User: Which surface of the target, a bacterial DUF1893 domain-containing protein, does this nanobody cover?

Target: MKEWQEKIDDLQQAGLTLQVEKAGRVIFASAEPMLKPLLLCLQRRRSDMAGATVIDKIVGRAAAYLCVEGKVAEVITPLASHGAQEVLQQAGIPLQAQRVVAQIMNRDNTGPCPMEQLAGQARSAEEFYQALSARIAVKQAQE

Starting nanobody: DVQLQASGGGSVQAGGSLRLSCVASQNIMSDGLVGWYRQVPGSQRERVALILEDTIIYAGSVEGRFTISRDNAKNSIYLQMNNLKPEDSAVYYCRAKYGRSYWGQGTQVTVSS

Predicted complex (target, then binder):
Amino acid sequence: MKEWQEKIDDLQQAGLTLQVEKAGRVIFASAEPMLKPLLLCLQRRRSDMAGATVIDKIVGRAAAYLCVEGKVAEVITPLASHGAQEVLQQAGIPLQAQRVVAQIMNRDNTGPCPMEQLAGQARSAEEFYQALSARIAVKQAQE
Amino acid sequence: DVQLQASGGGSVQAGGSLRLSCVASQNIMSDGLVGWYRQVPGSQRERVALILEDTIIYAGSVEGRFTISRDNAKNSIYLQMNNLKPEDSAVYYCRAKYGRSYWGQGTQVTVSS
Repeated sequence: MKEWQEKIDDLQQAGLTLQVEKAGRVIFASAEPMLKPLLLCLQRRRSDMAGATVIDKIVGRAAAYLCVEGKVAEVITPLASHGAQEVLQQAGIPLQAQRVVAQIMNRDNTGPCPMEQLAGQARSAEEFYQALSARIAVKQAQE
Repeated sequence: DVQLQASGGGSVQAGGSLRLSCVASQNIMSDGLVGWYRQVPGSQRERVALILEDTIIYAGSVEGRFTISRDNAKNSIYLQMNNLKPEDSAVYYCRAKYGRSYWGQGTQVTVSS
């Protein structure tokens, strides 16, 4: 079995959605859904994230942009989208995926995930990160 | 050569409490992804609780009833299990991921109605 497939099995056995590793150590882990884990890792552990291996349950275009912004060394996932492949290839970041699908769908399977729609409008990882950060700032100001 | 020794299992009535301990033979509990898993015969191991630095992650079925803790000076982690239910009956394994993964041999917890 290839080493990256063992990392997927480990993520699933631990019931995690994200595990970030660097120099043989786990530096971040989460069981929370969607983009929140990657975003929090980027906001709180940016220097550690650079050069790290990201093992994530689902990698669409949005997750790929956050990985590019974090300057990760590689991405490993059981499920990636075509958009994730495109973003990571353009950034020179290796992607290992068990399955690749055209698009990451919302929970109801009625259309693309909202964050995939936002990511589809961005022209770069930096543009996506700024757009996502602005959405979060507006949401936090309403509270 | 790293060894994990789990202990503290036993039989209790529903509503009771147990405290599990896991001791590592080397200093790997402070910097690793460490925690407890459980397994019922015929099923896959499932996460009960994990700790990484200040982050603690519980299985939803045990949150509020179980508390994981770490004592770095003793190379140990603990699982305080309160308000035990029959569905908590399982073999409990400790695990430390520090580069490689290390597993304890397990300790049986049996909760009777």

Model: It covers the strand region around target Val26, with acidic Asp10 and basic Arg45 on neighbouring helices. Numbering runs sequentially along each chain. All structures and binding effects here are computed, not measured.

User: Take leucine in place of Ile56, which has no lasting contact, and arginine in place of Gly99, which hydrogen-bonds to target Gly24 backbone to backbone. Might this mutant bind more poorly?

Model: No, it should bind better, and it becomes the parent, the base for further edits. Leu56 stays clear of the target, while Arg99 only grazes its Ala23 and Gly24. These contacts don't explain the gain.

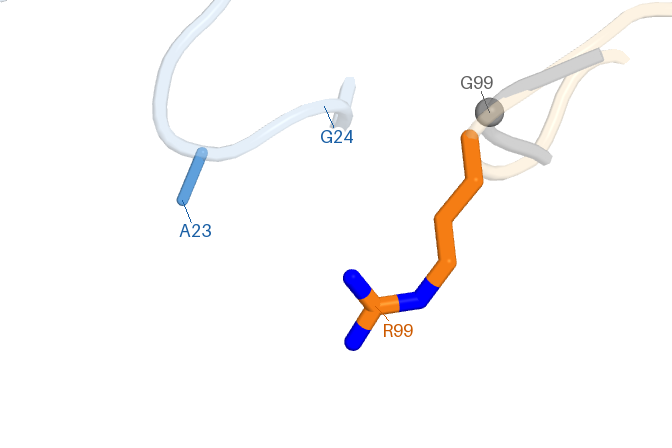
Arginine in place of Gly99 near target Ala23 and Gly24, with old side chains gray, new ones orange and target residues blue. Here and below, any dashes link polar atoms that lie close in one sampled model; some don't hold up in repeat predictions, and the text doesn't count them.

User: Next come alanine in place of Leu52, glutamine in place of Glu53, phenylalanine in place of Arg95 and threonine in place of Lys97. Leu52 rests on target Val26 and Phe28; the others form salt bridges to Arg45, Asp10, and Asp10 plus Glu21, respectively. Would this beat the parent?

Model: Probably not; it is predicted to fall far short, with no reliable placement on the target. Removing charge pairs and hydrophobic bulk together is probably too costly.

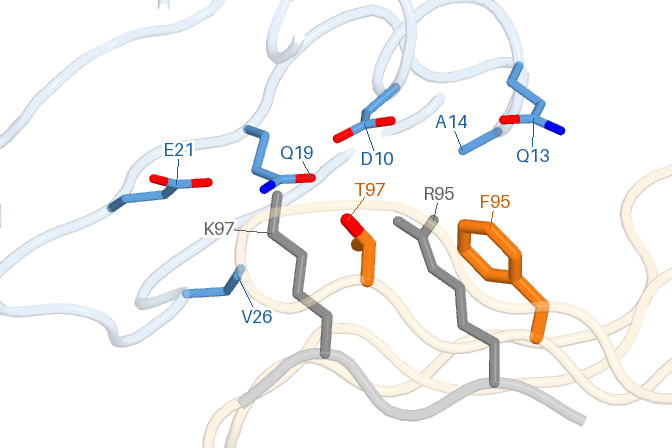
Threonine in place of Lys97 and phenylalanine in place of Arg95, near target Asp10, Glu21 and Val26.

User: Comment on aspartate in place of Thr55, which brushes target Ala29, with valine in place of Ser101, which has no stable contact.

Model: The pair is predicted to favour binding, and this mutant becomes the parent. Asp55 forms a salt bridge with target Arg44, while Val101 just reaches Asp10. An acid suits that basic helix, though neither edit is tested alone and other contacts shift too.

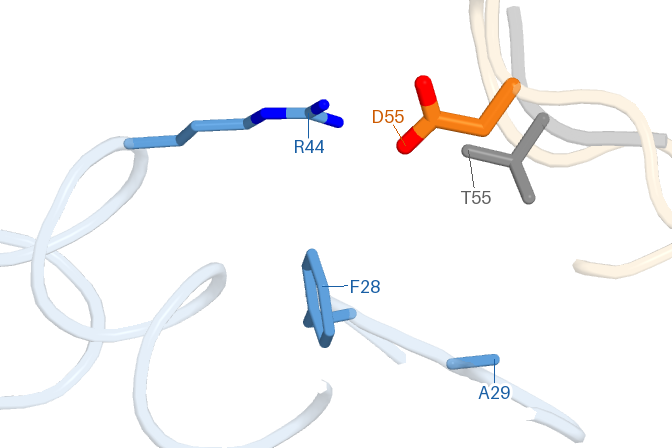
Aspartate in place of Thr55, near target Ala29 and Arg44.

User: Consider asparagine in place of Leu50, glutamine in place of Glu53, methionine in place of Tyr98 and isoleucine in place of Val101. Glu53 pairs with target Arg45; the others lightly touch Ala14 and Leu16, Arg25, and Asp10, respectively. Better binder or worse?

Model: A worse one, by prediction. Asn50 loses contact, Met98 and Ile101 only skim the target, and Gln53 hydrogen-bonds to Arg45. Giving up the charge attraction there may contribute.

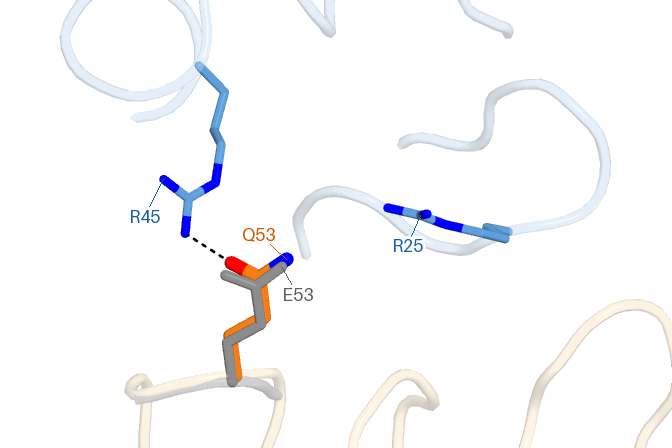
Glutamine in place of Glu53, near target Arg25 and Arg45.

User: Might binding suffer with valine in place of Leu52, which lies against target Val26 through Phe28, and isoleucine in place of Tyr98, which grazes Arg25?

Model: No, predicted binding is similar, and the parent stays. Val52 keeps those contacts and adds Ala29, while Ile98 brushes Gly24 and Arg25. A shorter hydrophobic side chain apparently can cover this strand.

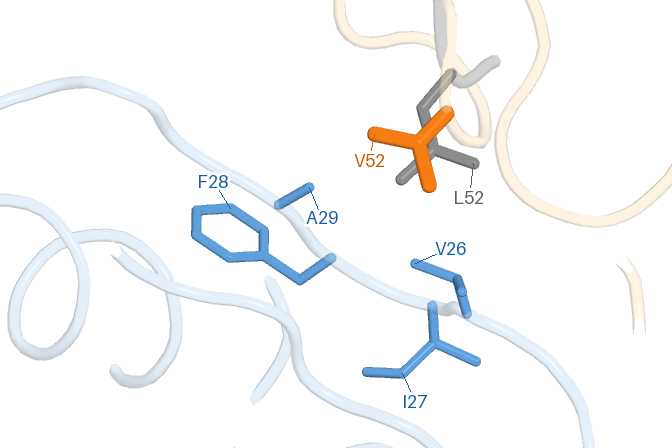
Valine in place of Leu52, beside target Val26 through Ala29.

User: Try threonine in place of Asp31, methionine in place of Leu52, glycine in place of Asp55 and proline in place of Ile57. In order, the old residues skim target Arg25 and Val26, cover the strand, pair with Arg44 and rest on Ala29. Would this outdo the parent?

Model: Probably not; it is expected to fall far behind. Thr31 still grazes Arg25, Met52 lies on Ile27 through Ala29, and nanobody Glu53 gains a salt bridge to Arg25. But Gly55 and Pro57 lose contact, and proline may also distort the CDR2 loop.

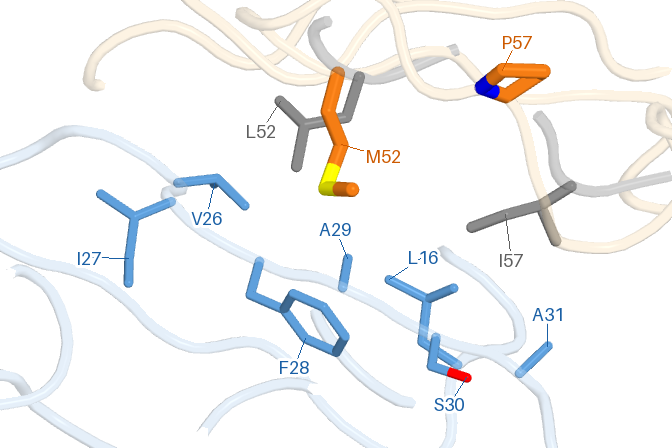
Methionine in place of Leu52 and proline in place of Ile57, near target Val26 through Ala31.

User: Comment on glutamate in place of Asp31, proline in place of Leu50, glutamate in place of Leu52 and histidine in place of Glu53. Asp31 and Leu50 touch the target lightly, Leu52 covers its strand, and Glu53 pairs with its Arg45.

Model: Together they strongly disfavour predicted binding, leaving no trustworthy complex to inspect. Proline could disrupt the nanobody's backbone, and a salt-bridging acid is gone, but the causes can't be separated.

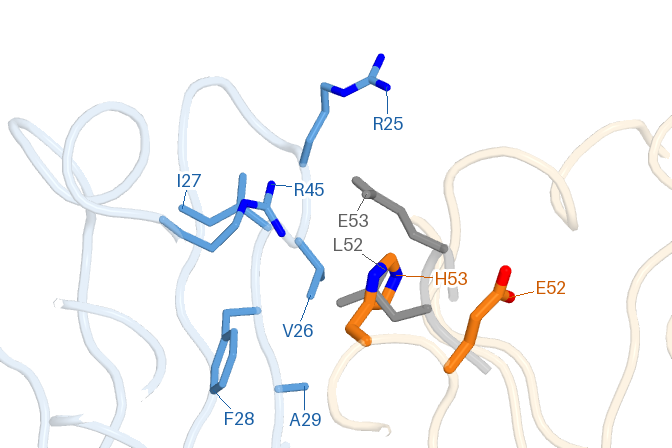
Glutamate in place of Leu52 and histidine in place of Glu53, near target Val26, Phe28 and Arg45.

User: Is the binder better or worse with tryptophan in place of Glu53, the partner of target Arg45, and arginine in place of Val101, which just reaches Asp10?

Model: Worse, the predictions say. Trp53 leans on target Ile27 and Arg45, and Arg101 forms a salt bridge with Asp10. Since nanobody Arg95 and Lys97 already engage Asp10, another positive charge may not repay the lost acid.

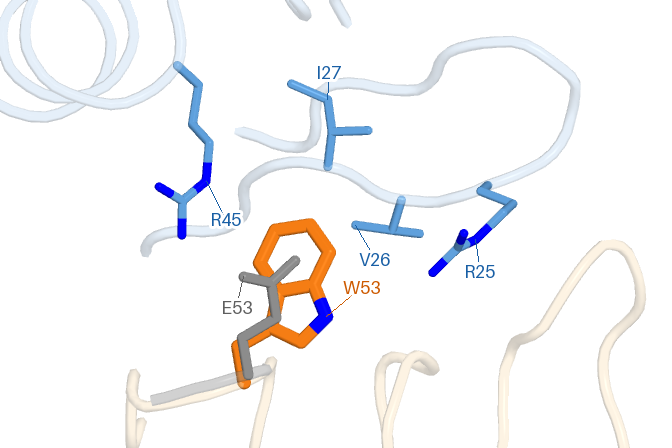
Tryptophan in place of Glu53, near target Ile27 and Arg45.

User: Might binding weaken with asparagine in place of Leu33, which sits on target Val26 and Ala29, and lysine in place of Arg95, which pairs with Asp10?

Model: Yes, much poorer binding is expected, and no dependable binding position emerges. Asparagine brings a polar amide to a hydrophobic patch. Lysine keeps the charge but lacks arginine's reach and hydrogen-bonding geometry. Either could matter.

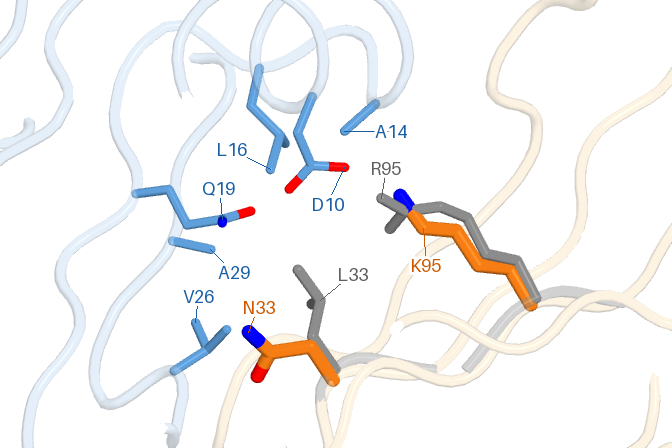
Asparagine in place of Leu33 and lysine in place of Arg95, overlaid on the parent's pose near target Asp10, Val26 and Ala29.

User: Now CDR1 takes glutamate in place of Ser30, lysine in place of Asp31, alanine in place of Gly32 and alanine in place of Val34. Only Asp31 touches the target, faintly, at Arg25 and Val26. Would this beat the parent?

Model: Most likely, yes, so it becomes the parent. Lys31 lies against target Arg25, the other edited residues stay out of contact, and nanobody Glu53 gains a salt bridge to Arg25. That bridge also appears with Thr31, so removing Asp31 may free the arginine, though no edit can be credited alone.

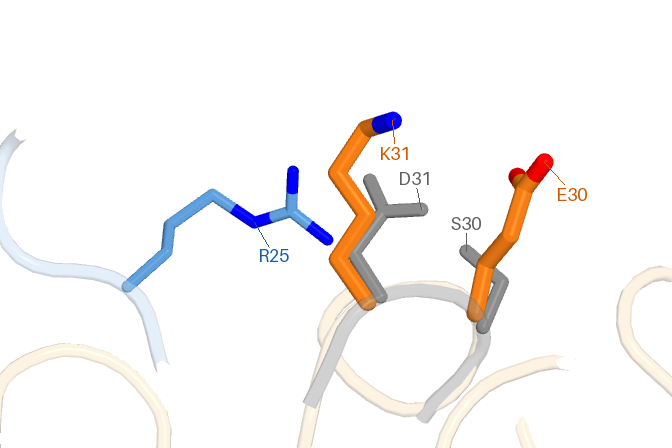
Lysine in place of Asp31 and glutamate in place of Ser30, near target Arg25.

User: Comment on isoleucine in place of both Leu33 and Leu52, arginine in place of Tyr98 and serine in place of Arg99. The leucines share target Val26, Tyr98 rests on Arg25, and Arg99 now hydrogen-bonds to the Ala23 backbone.

Model: They heavily disfavour modelled binding, and the mutant finds no convincing fit. Arg98 might repel target Arg25, or Ile33 might pack badly. Branching at position 52 is a weaker suspect, since valine is tolerated there.

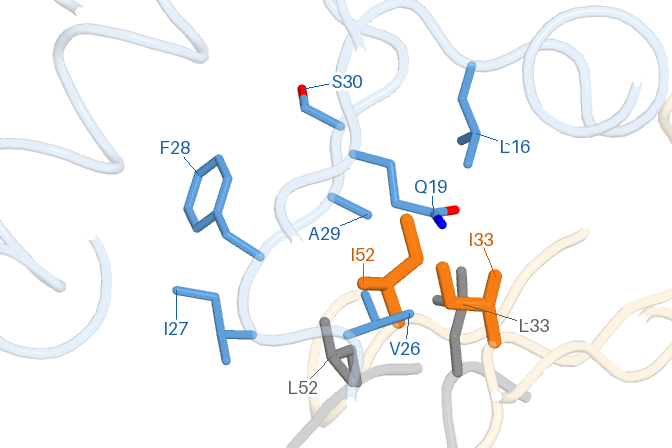
Isoleucine in place of Leu52 and Leu33, near target Val26, Phe28 and Ala29.

User: Take glutamate in place of Leu52, which covers target Val26 and Phe28, and tyrosine in place of Glu53, which pairs with Arg25 and Arg45. Better or worse?

Model: It is predicted to be worse. Glu52 still reaches target Val26 and Ile27, but brings charge to a hydrophobic surface. Tyr53 lies against Arg25 and hydrogen-bonds to it, probably a poor exchange for the salt bridges.

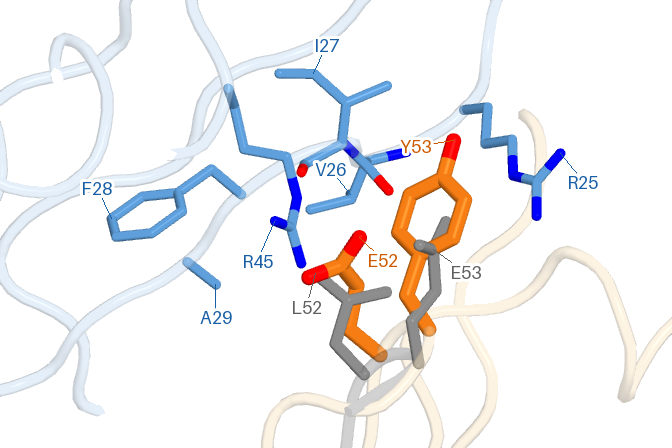
Glutamate in place of Leu52 and tyrosine in place of Glu53, near target Arg25, Val26, Ile27 and Arg45.

User: Might binding drop with glutamine in place of Ile57, which rests on target Ala29 and Ser30, and alanine in place of Arg95, the partner of Asp10?

Model: Yes, a large drop is expected. Gln57 hydrogen-bonds to the target backbone at Ala29 and Ala31, but Ala95 loses contact, and nanobody Arg47 releases the Gly15 backbone. Every mutant lacking Arg95 fares much worse, which suggests it is an anchor, although each carries other edits.

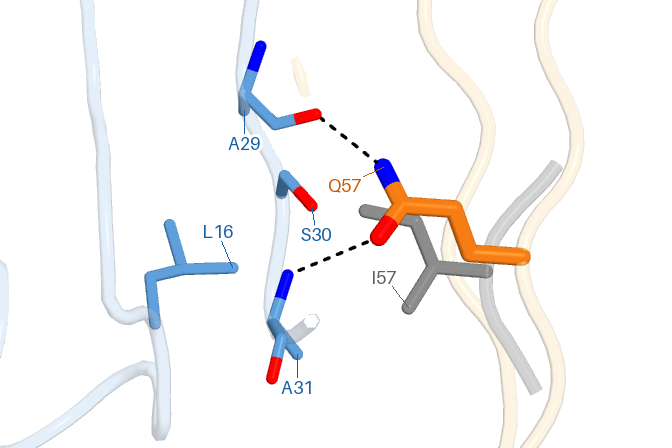
Glutamine in place of Ile57, near target Ala29, Ser30 and Ala31.

User: Consider arginine in place of Lys31, lysine in place of Leu56, tyrosine in place of Lys97 and glycine in place of Arg99. Lys31 touches target Arg25, Leu56 has no lasting contact, Lys97 pairs with Asp10 while touching Gln19 and Val26, and Arg99 bonds to Ala23. Would this surpass the parent?

Model: Probably not; it is predicted to fall short. Arg31 stays on target Arg25, Lys56 remains clear, Tyr97 hydrogen-bonds to Lys7 and Glu21, and Gly99 bonds to the Gly24 backbone. However, Asp10 loses its salt bridges from nanobody positions 95 and 97, and Arg45 loses one from Asp55, which plausibly outweighs the new bonds.

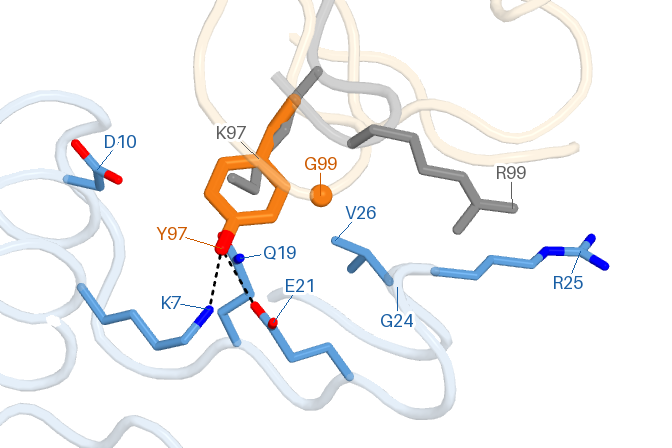
Tyrosine in place of Lys97 and glycine in place of Arg99, near target Lys7, Asp10, Glu21 and Gly24.

User: Comment on serine in place of Leu52, which covers target Val26 and Phe28, with tryptophan in place of Tyr98, which rests on Arg25.

Model: They sharply disfavour predicted binding. Ser52 loses contact and Trp98 only grazes target Gly24, while nanobody Asp54 takes over Arg45 from Asp55. Serine is probably too small and polar to cover the strand, though tryptophan may share the blame.

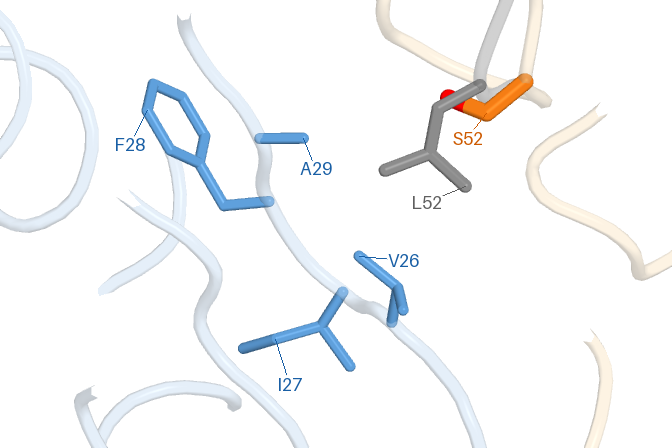
Serine in place of Leu52, beside target Val26 through Ala29.

User: Which design is best overall?

Model: The parent carrying Glu30, Lys31, Ala32, Ala34, Asp55, Leu56, Arg99 and Val101. It is predicted to bind far better than the start, with a confidently modelled interface.

Final nanobody: DVQLQASGGGSVQAGGSLRLSCVASQNIMEKALAGWYRQVPGSQRERVALILEDDLIYAGSVEGRFTISRDNAKNSIYLQMNNLKPEDSAVYYCRAKYRRVYWGQGTQVTVSS

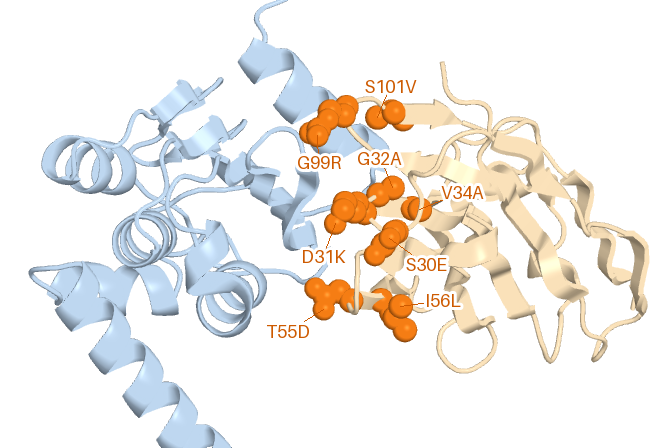
The final complex, with the target pale blue, the nanobody pale orange and side chains that differ from the start as orange spheres.

User: What does this target want from a binder?

Model: The predictions favour a hydrophobic centre flanked by complementary charges. Nanobody Leu33, Leu50, Leu52 and Ile57 cover target Leu16, Val26, Phe28 and Ala29, with valine apparently acceptable at 52. On one side, the acids Glu53 and Asp55 meet target Arg25, Arg44 and Arg45. On the other, Arg95 and Lys97 meet target Asp10. Nanobody Tyr37, Arg47 and Arg99 add hydrogen bonds to the target backbone, while Lys31 and Tyr98 rest on Arg25.

Because the edits come in groups, these preferences are inferences. The predictions argue against small or polar residues in the hydrophobic centre, proline in CDR2, neutral replacements for the salt-bridging residues, and exchanging Arg95 even for lysine.